The binder covered a patch of a UspA domain-containing protein from Halobacteria made up of an exposed strand edge, a neighboring helix bearing leucines, and loops that mixed hydrophobic side chains with arginines. All structures and effects on binding described here were computed, and none was tested by experiment.

Target sequence: MHILLGVGGSQLSYHALDETIARAQETDDDLTIAIFDNEEADTDAEAVRERVESTLSETNFEASIRTIGGESPGSELVDIAESEGFDRIVLGGGERSTLGKIQLGSVVEFVLLNAQTPVTLIR

Starting minibinder, 82 residues: QRRQKIYLGGLVIPFEDRLDSLEEVVEAAEAGDVERAADLVELEPADPGVEMSREERIERFREDFELFKAIMERRLAKARAQ

Modelled complex:
């Protein structure tokens, strides 16, 4: 499969990165990592890219990395997956807050509501 | 009418993105009827070659049930706005 993984810099997105790499190593899937600036995260795309590159180096895993810089990262993820023929979109999200509410985030919610490509949600 | 899939908690959760189907699923979810919701969507293991009994699939689904409910409610709201 060819997997499109979105990484916006939340802890769940880094958790999803780790799990997706481990699975792709077992299945020999191709991985493209789309880095975006998520206003809801306390980081920027440059820091996210550095973390992604470090993780790939530490795991000796080869993946394509791209940065999406548009106003609507969710829309770009959906469009890339459809136009470039990805088999799966992977995102981290859906953790409970300390108050018990499910927190999706705006990018995750947009992708879940609009993607025709199957979505894997890692929590 | 399009059948869609979400992969969550080691399961494939297929669903139909139609108003009547979404209403039925959300009704079961709001009632807390995990088994009925699981039967309506027809859960499958996410990994090829992994075997899971119906009881194992329901137990796994129960762990993510509130997330599933939240997603289906958003889908239903979207379908009603159209």
């Amino acid at each position: 499969m060819h997997i499109l993984l979105g990484v916006g810099g939340s802890q769940l997105s880094y958790h999803a990165l780790d799990e997706t790499i481990a699975r792709a190593q077992e299945t020999d899937d191709d991985l493209t990592i789309a880095i975006f600036d998520n206003e809801e995260a306390d980081t920027d795309a440059e820091a996210v890219r550095e973390r992604v590159e470090s993780t790939l180096s530490e795991t000796n895993f080869e993946a394509s990395i791209r940065t999406i810089g548009g106003e609507s990262p969710g829309s770009e993820l959906v469009d890339i997956a459809e136009s470039e023929g990805f088999d799966r979109i992977v995102l981290g999200g859906g953790e409970r807050s300390t108050l018990g509410k499910i927190q999706l985030g705006s990018v995750v919610e947009f992708v879940l509501l609009n993607a025709q490509t199957p979505v894997t949600l890692i929590r | 009418q399009r059948r869609q899939k979400i992969y969550l908690g080691g399961l494939v959760i297929p669903f139909e993105d139609r108003l009547d189907s979404l209403e039925e699923v959300v009704e079961a979810a709001e009632a807390g009827d995990v088994e009925r919701a699981a039967d309506l969507v027809e859960l499958e293991p996410a990994d090829p070659g992994v075997e899971m009994s119906r009881e194992e699939r329901i137990e796994r689904f129960r762990e993510d049930f509130e997330l599933f409910k939240a997603i289906m409610e958003r889908r239903l709201a979207k379908a009603r706005a159209q």

At the start, binder Y7 paired its backbone with target V119 and L121. The binder's third helix lay alongside, with L67 and I71 against hydrophobic surface, while binder D64 and R74 formed salt bridges with target R123 and E109, respectively. Each variant made swaps in the best binder so far, called the baseline.

Swapping R to L at position 57 was expected to leave affinity for the target about intact. Neither side chain made steady contact with the target from this part of the third helix, and the baseline stayed as it was.

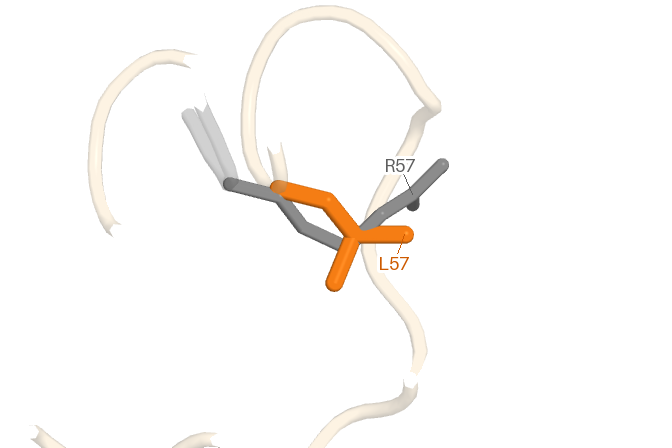
R to L at position 57, with the old side chain gray and the new one orange; target residues, blue in close-ups, are too distant to appear. Each close-up shows one of several predicted models, with close polar atoms joined by dashes; a bond that most other predictions lack is treated as absent in the text.

D to I at position 47 and E to K at position 63 were evaluated together, and the prediction was neutral. Binder loop residue 47 traded a salt bridge with target R23 for packing against it, and residue 63 only grazed target R123 with either charge. Neither swap was kept.

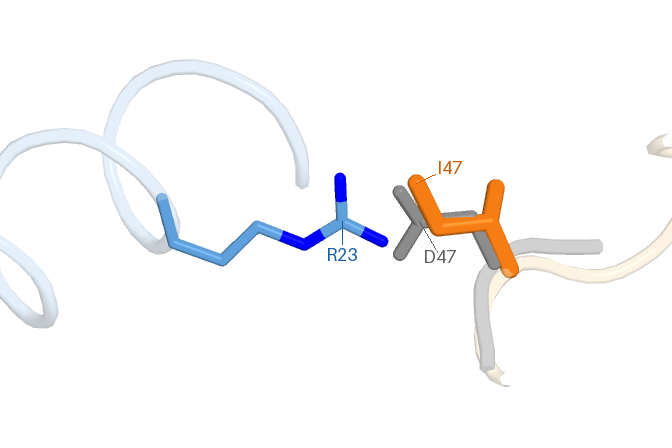
D to I at position 47, beside target R23.

With L to I at position 67, recognition of the target was predicted to continue essentially unaltered. Isoleucine still packed against target I102 and R123 but gave up G94 and L121, suggesting some tolerance for a differently branched hydrophobic residue here. The baseline retained leucine.

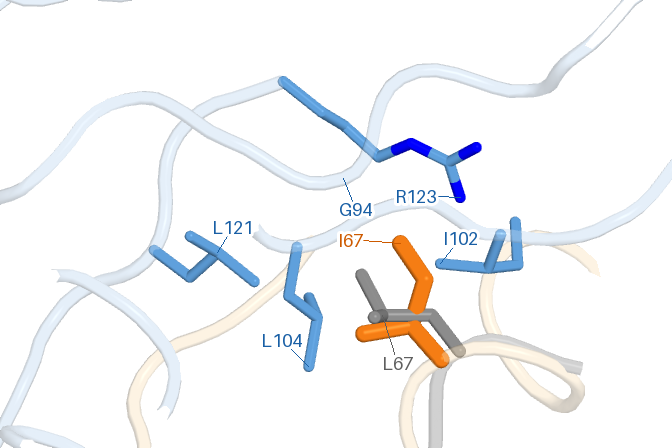
L to I at position 67, among target G94, I102, L104, L121 and R123.

Combining I to F at position 6, R to E at position 36 and E to D at position 66 was expected to raise affinity, and this became the baseline. In the third helix, D66 preserved the packing against target R96 and I102 and added salt bridges to R96 and R123. Binder strand residue 6 lost its packing on target L112, and residue 36 had no steady target contact. The new charge pairing was a plausible cause, though this variant alone could not separate the swaps.

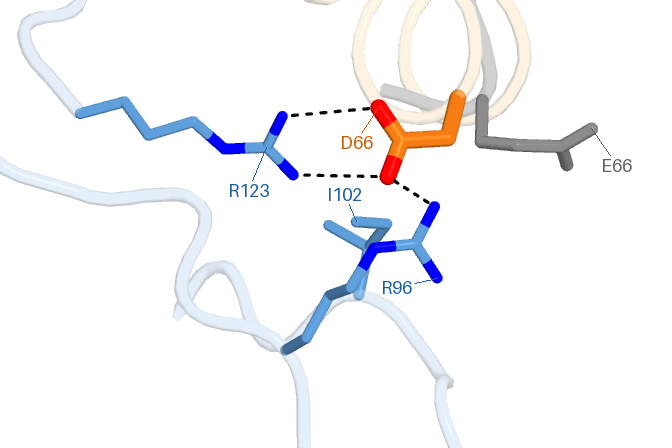
E to D at position 66, with target R96, I102 and R123.

The reversal, D to E at position 66, was evaluated alone, and the computed call was strongly unfavorable. Glutamate rested against target R96 but lost the salt bridges and the contact with target I102. Since the charge was unchanged, the shorter aspartate probably placed its carboxylate better between the arginines. Binder D66 stayed.

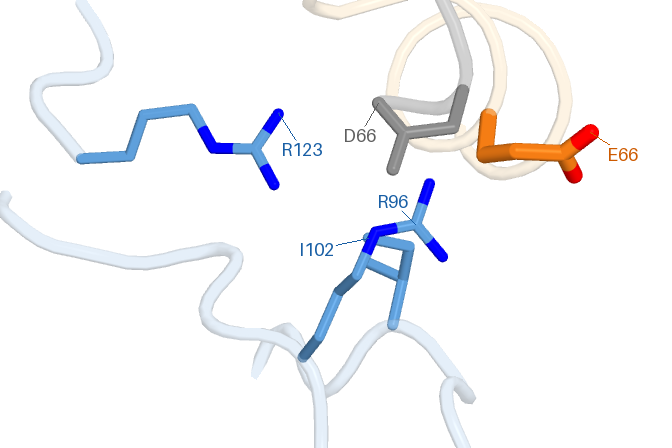
D to E at position 66, with target R96, I102 and R123.

After a swap of F to L at position 6, modeled recognition improved, and leucine was carried forward. Phenylalanine had only brushed target V119, and leucine made similarly light contact with target L112 and V119, so the contacts offered little explanation.

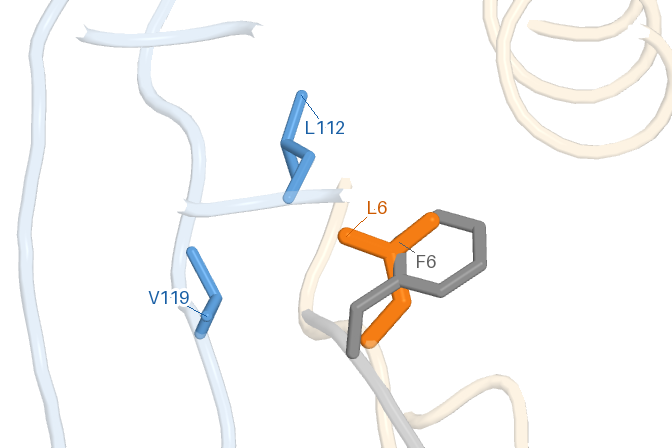
F to L at position 6, near target L112 and V119.

Together, K to I at position 5, Y to F at position 7 and D to K at position 47 were expected to lower affinity sharply. Binder F7 kept the ring packing and strand pairing but lacked the hydroxyl that had hydrogen-bonded to target R88. Residue 5 lost its backbone hydrogen bond to target V119, and residue 47 its salt bridge to target R23. Any of these losses could have mattered, and the swaps were dropped.

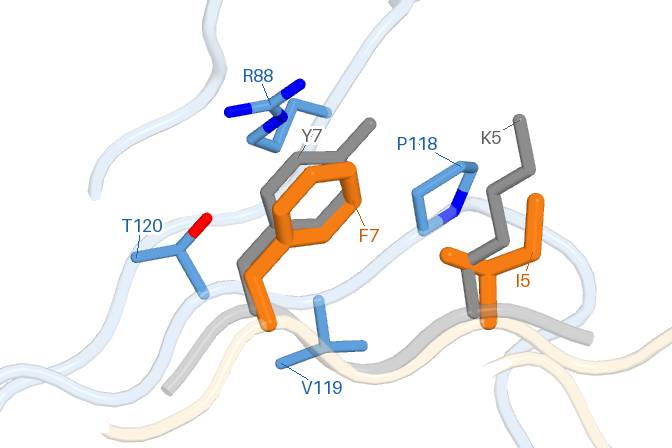
Y to F at position 7 and K to I at position 5, with target R88, P118, V119 and T120.

For Y to D at position 7 with R to N at position 74, the predicted effect on binding was very unfavorable, and the baseline held. The swaps removed the ring lying across target R88 and P118 to T120, along with the arginine that reached target L104 and E109. The variant could not be placed reliably on the target, leaving its new contacts unknown.

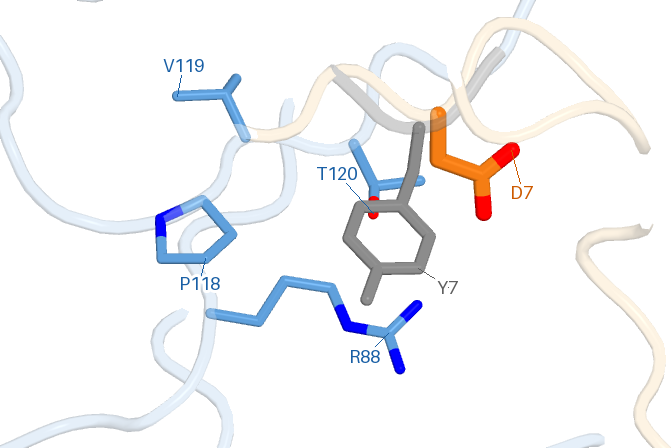
Y to D at position 7, with target R88, P118, V119 and T120.

With L to D at position 11 and R to L at position 60, recognition was predicted to deteriorate greatly, and neither was adopted. Neither position contacted the target steadily before or after, yet binder Y7 lost packing on target V119, and binder L67 on target G94. An indirect effect through the binder's own fold was one possibility.

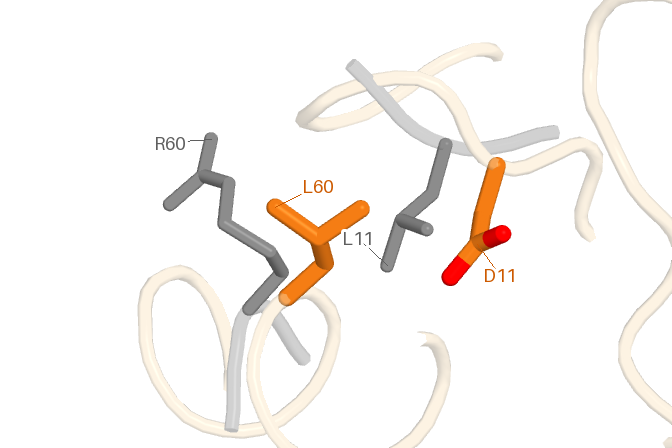
L to D at position 11 and R to L at position 60, with no target residue near enough to draw.

Swapping D to P at position 64 and K to A at position 78 was expected to leave affinity roughly intact. Residue 64 lost its salt bridge to target R123, and residue 78 its hydrogen bonds to target N114 and the L113 backbone. Binder E63 took up a bridge to that arginine and binder L8 packed on target L121, perhaps compensating. The baseline was unchanged.

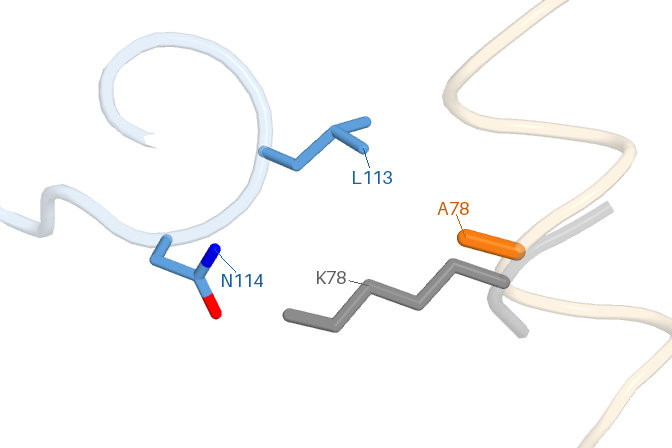
K to A at position 78, beside target L113 and N114.

Q to L at position 4, R to H at position 74 and K to L at position 78 were assessed as a set, and the prediction was strongly unfavorable. The old side chains had made polar contacts with target Q116, E109 and N114, respectively. Losing these together may have been too much, but the model gave no trustworthy arrangement to inspect. The set was discarded.

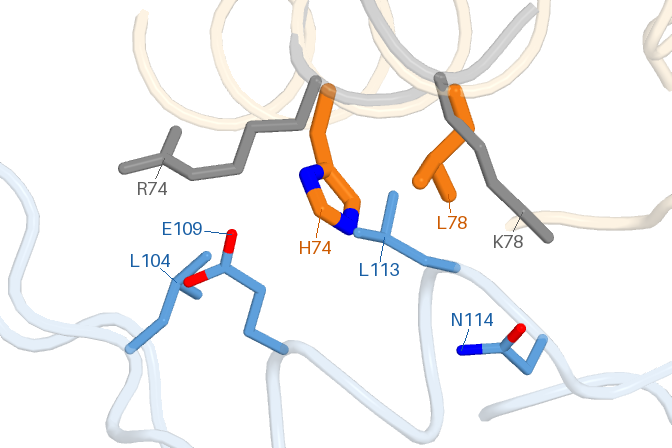
R to H at position 74 and K to L at position 78, laid onto the baseline's pose beside target L104, E109, L113 and N114.

Given Y to N at position 7 and A to D at position 70, modeled recognition deteriorated severely, so the baseline stood. The binder shifted on the target. Its N7 maintained the backbone pairing but packed only on target T120, while its D70 lost alanine's contact with target I102, a hydrophobic neighbor ill suited to a charge. Backbone pairing alone seemed insufficient to hold the original fit.

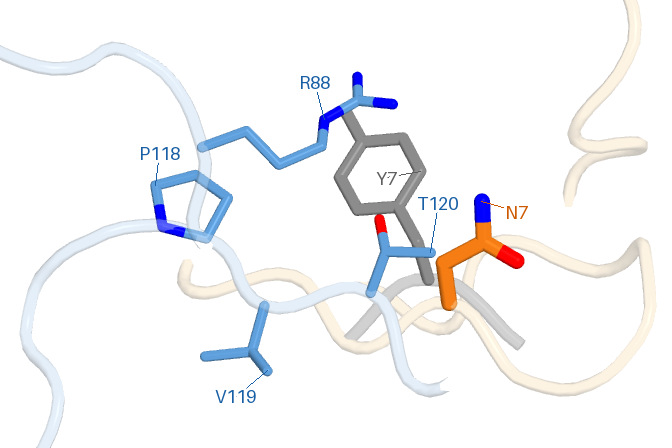
Y to N at position 7, with target R88, P118, V119 and T120.

A variant carrying L to F at position 6, D to E at position 64 and D to L at position 66 was expected to have far lower affinity and was set aside. Binder E64 still bridged to target R123, but neither F6 nor L66 had steady target contact. Losing the carboxylate at 66 probably contributed, as may the return to phenylalanine at 6.

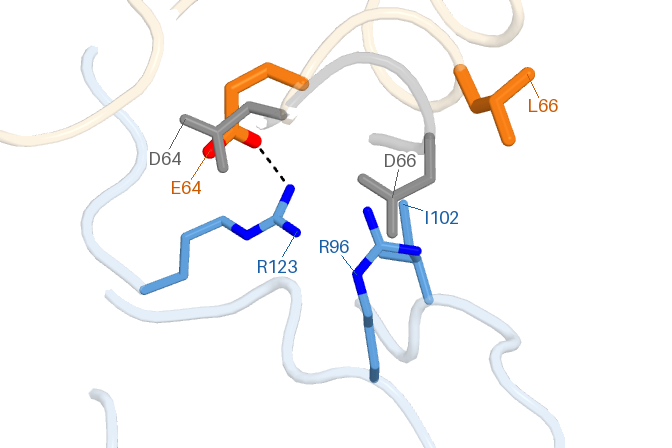
D to L at position 66 and D to E at position 64, with target R96, I102 and R123.

P to I at position 14 and R to M at position 74 were evaluated jointly, and the computed call was favorable, so both entered the baseline. Methionine gave up the salt bridge to target E109 but still packed on target L104 and E109 and extended to L112 and L113. A flexible nonpolar chain plausibly suited these leucines. Binder I14, in the second strand, had no steady target contact, but could have helped indirectly.

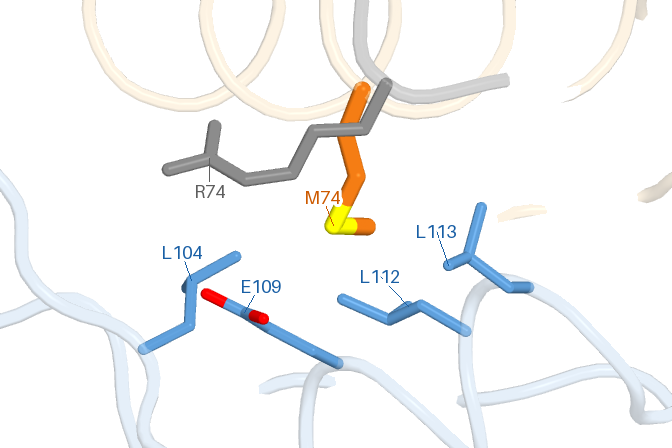
R to M at position 74, among target L104, E109, L112 and L113.

With D to M at position 47, P to I at position 48 and D to I at position 66, recognition was predicted to fall steeply. Binder M47 packed against target R23 in place of a salt bridge, and binder I48 made no steady contact. Residue 66 held only target I102, and binder E63 and D64 also lost their bonds to target R96, suggesting that the polar network there had come apart. None was kept.

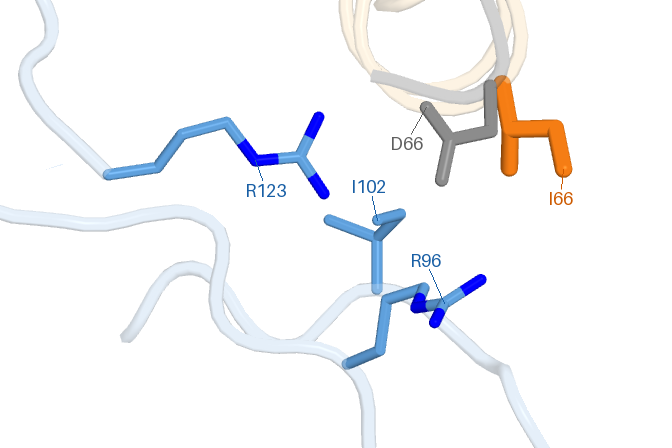
D to I at position 66, with target R96, I102 and R123.

Swapping Q to I at position 1, D to E at position 64 and D to Y at position 66 was expected to lower affinity, leaving the baseline in place. Tyrosine packed on target R96 and I102 but could not replace the salt bridges. Binder E64 bridged to target R123 and no longer to R96, and residue 1 lost a glancing contact with target Q116.

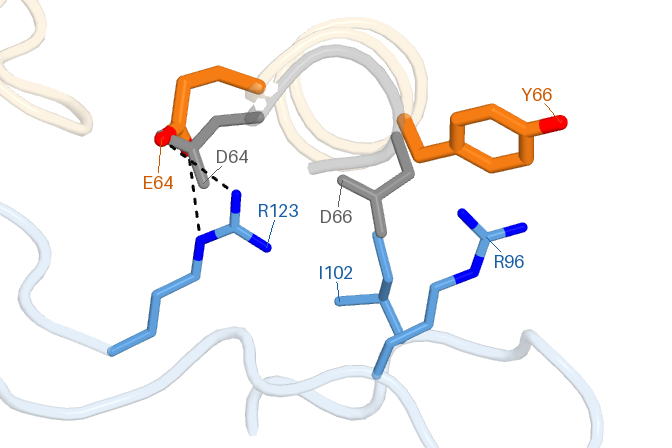
D to Y at position 66 and D to E at position 64, with target R96, I102 and R123.

D to L at position 66 was assessed by itself, and the prediction was unfavorable. Leucine merely skimmed target R96 and I102, the aspartate's salt bridges were gone, and binder E63 and D64 again let go of target R96. Aspartate, which was retained, thus appeared to support its neighbors' contacts as well as making its own.

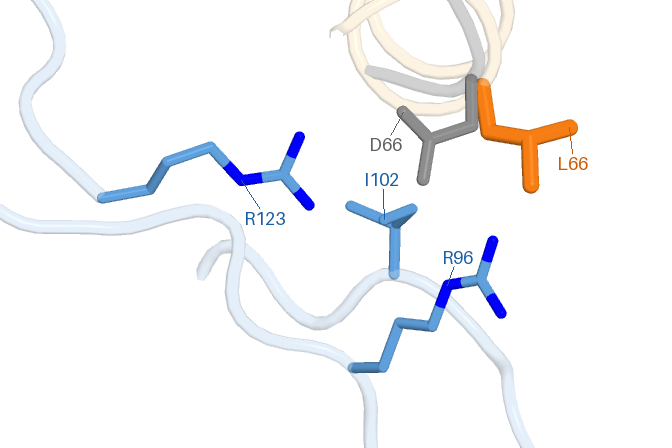
D to L at position 66, with target R96, I102 and R123.

With D to E at position 64 and M to R at position 74, recognition was predicted to continue much as before, and the baseline remained. Arginine regained the salt bridge to target E109 and lost the packing on target L112, while residue 64 lost its bridge to target R96. Position 74 therefore seemed to accept either chemistry, which cautioned against crediting the earlier gain to methionine alone.

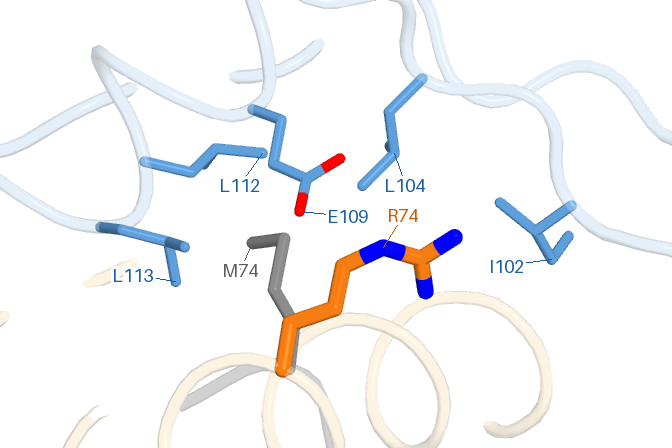
M to R at position 74, among target I102, L104, E109, L112 and L113.

The best design overall carried I to L at position 6, P to I at position 14, R to E at position 36, E to D at position 66 and R to M at position 74. It was predicted to bind far better than the starting design, with a confidently modeled interface.

Final sequence: QRRQKLYLGGLVIIFEDRLDSLEEVVEAAEAGDVEEAADLVELEPADPGVEMSREERIERFREDFDLFKAIMEMRLAKARAQ

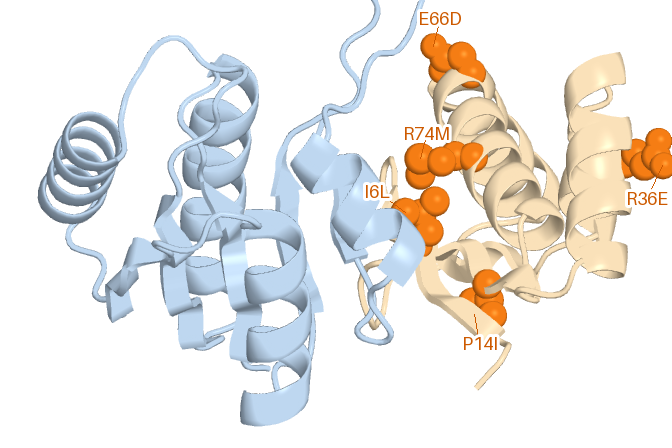
The final complex, with the target pale blue, the binder pale orange and side chains that differ from the start as orange spheres.

The predictions favored a binder that paired a strand with target V119 and L121 and laid a helix beside it. On the strand, they favored tyrosine at position 7, its ring over target P118 to T120 and its hydroxyl bonded to target R88. Every variant replacing it fared far worse, although each carried other swaps. Leucine was preferred to phenylalanine at position 6.

On the helix, the clearest preference was aspartate at position 66, between target R96 and R123. Glutamate and leucine each did worse there alone, as did isoleucine and tyrosine in combinations. Binder L67 and I71 covered hydrophobic surface, and position 74 suited a long side chain, methionine or arginine. Polar contacts from positions 47, 64 and 78 appeared more negotiable, since each was lost in some variant at little predicted cost. Beyond replacing binder Y7 or D66, the combined swaps argued tentatively against a charge at 70, asparagine or histidine at 74, and drastic changes in polarity at positions such as 11 and 60, even though these lay off the interface.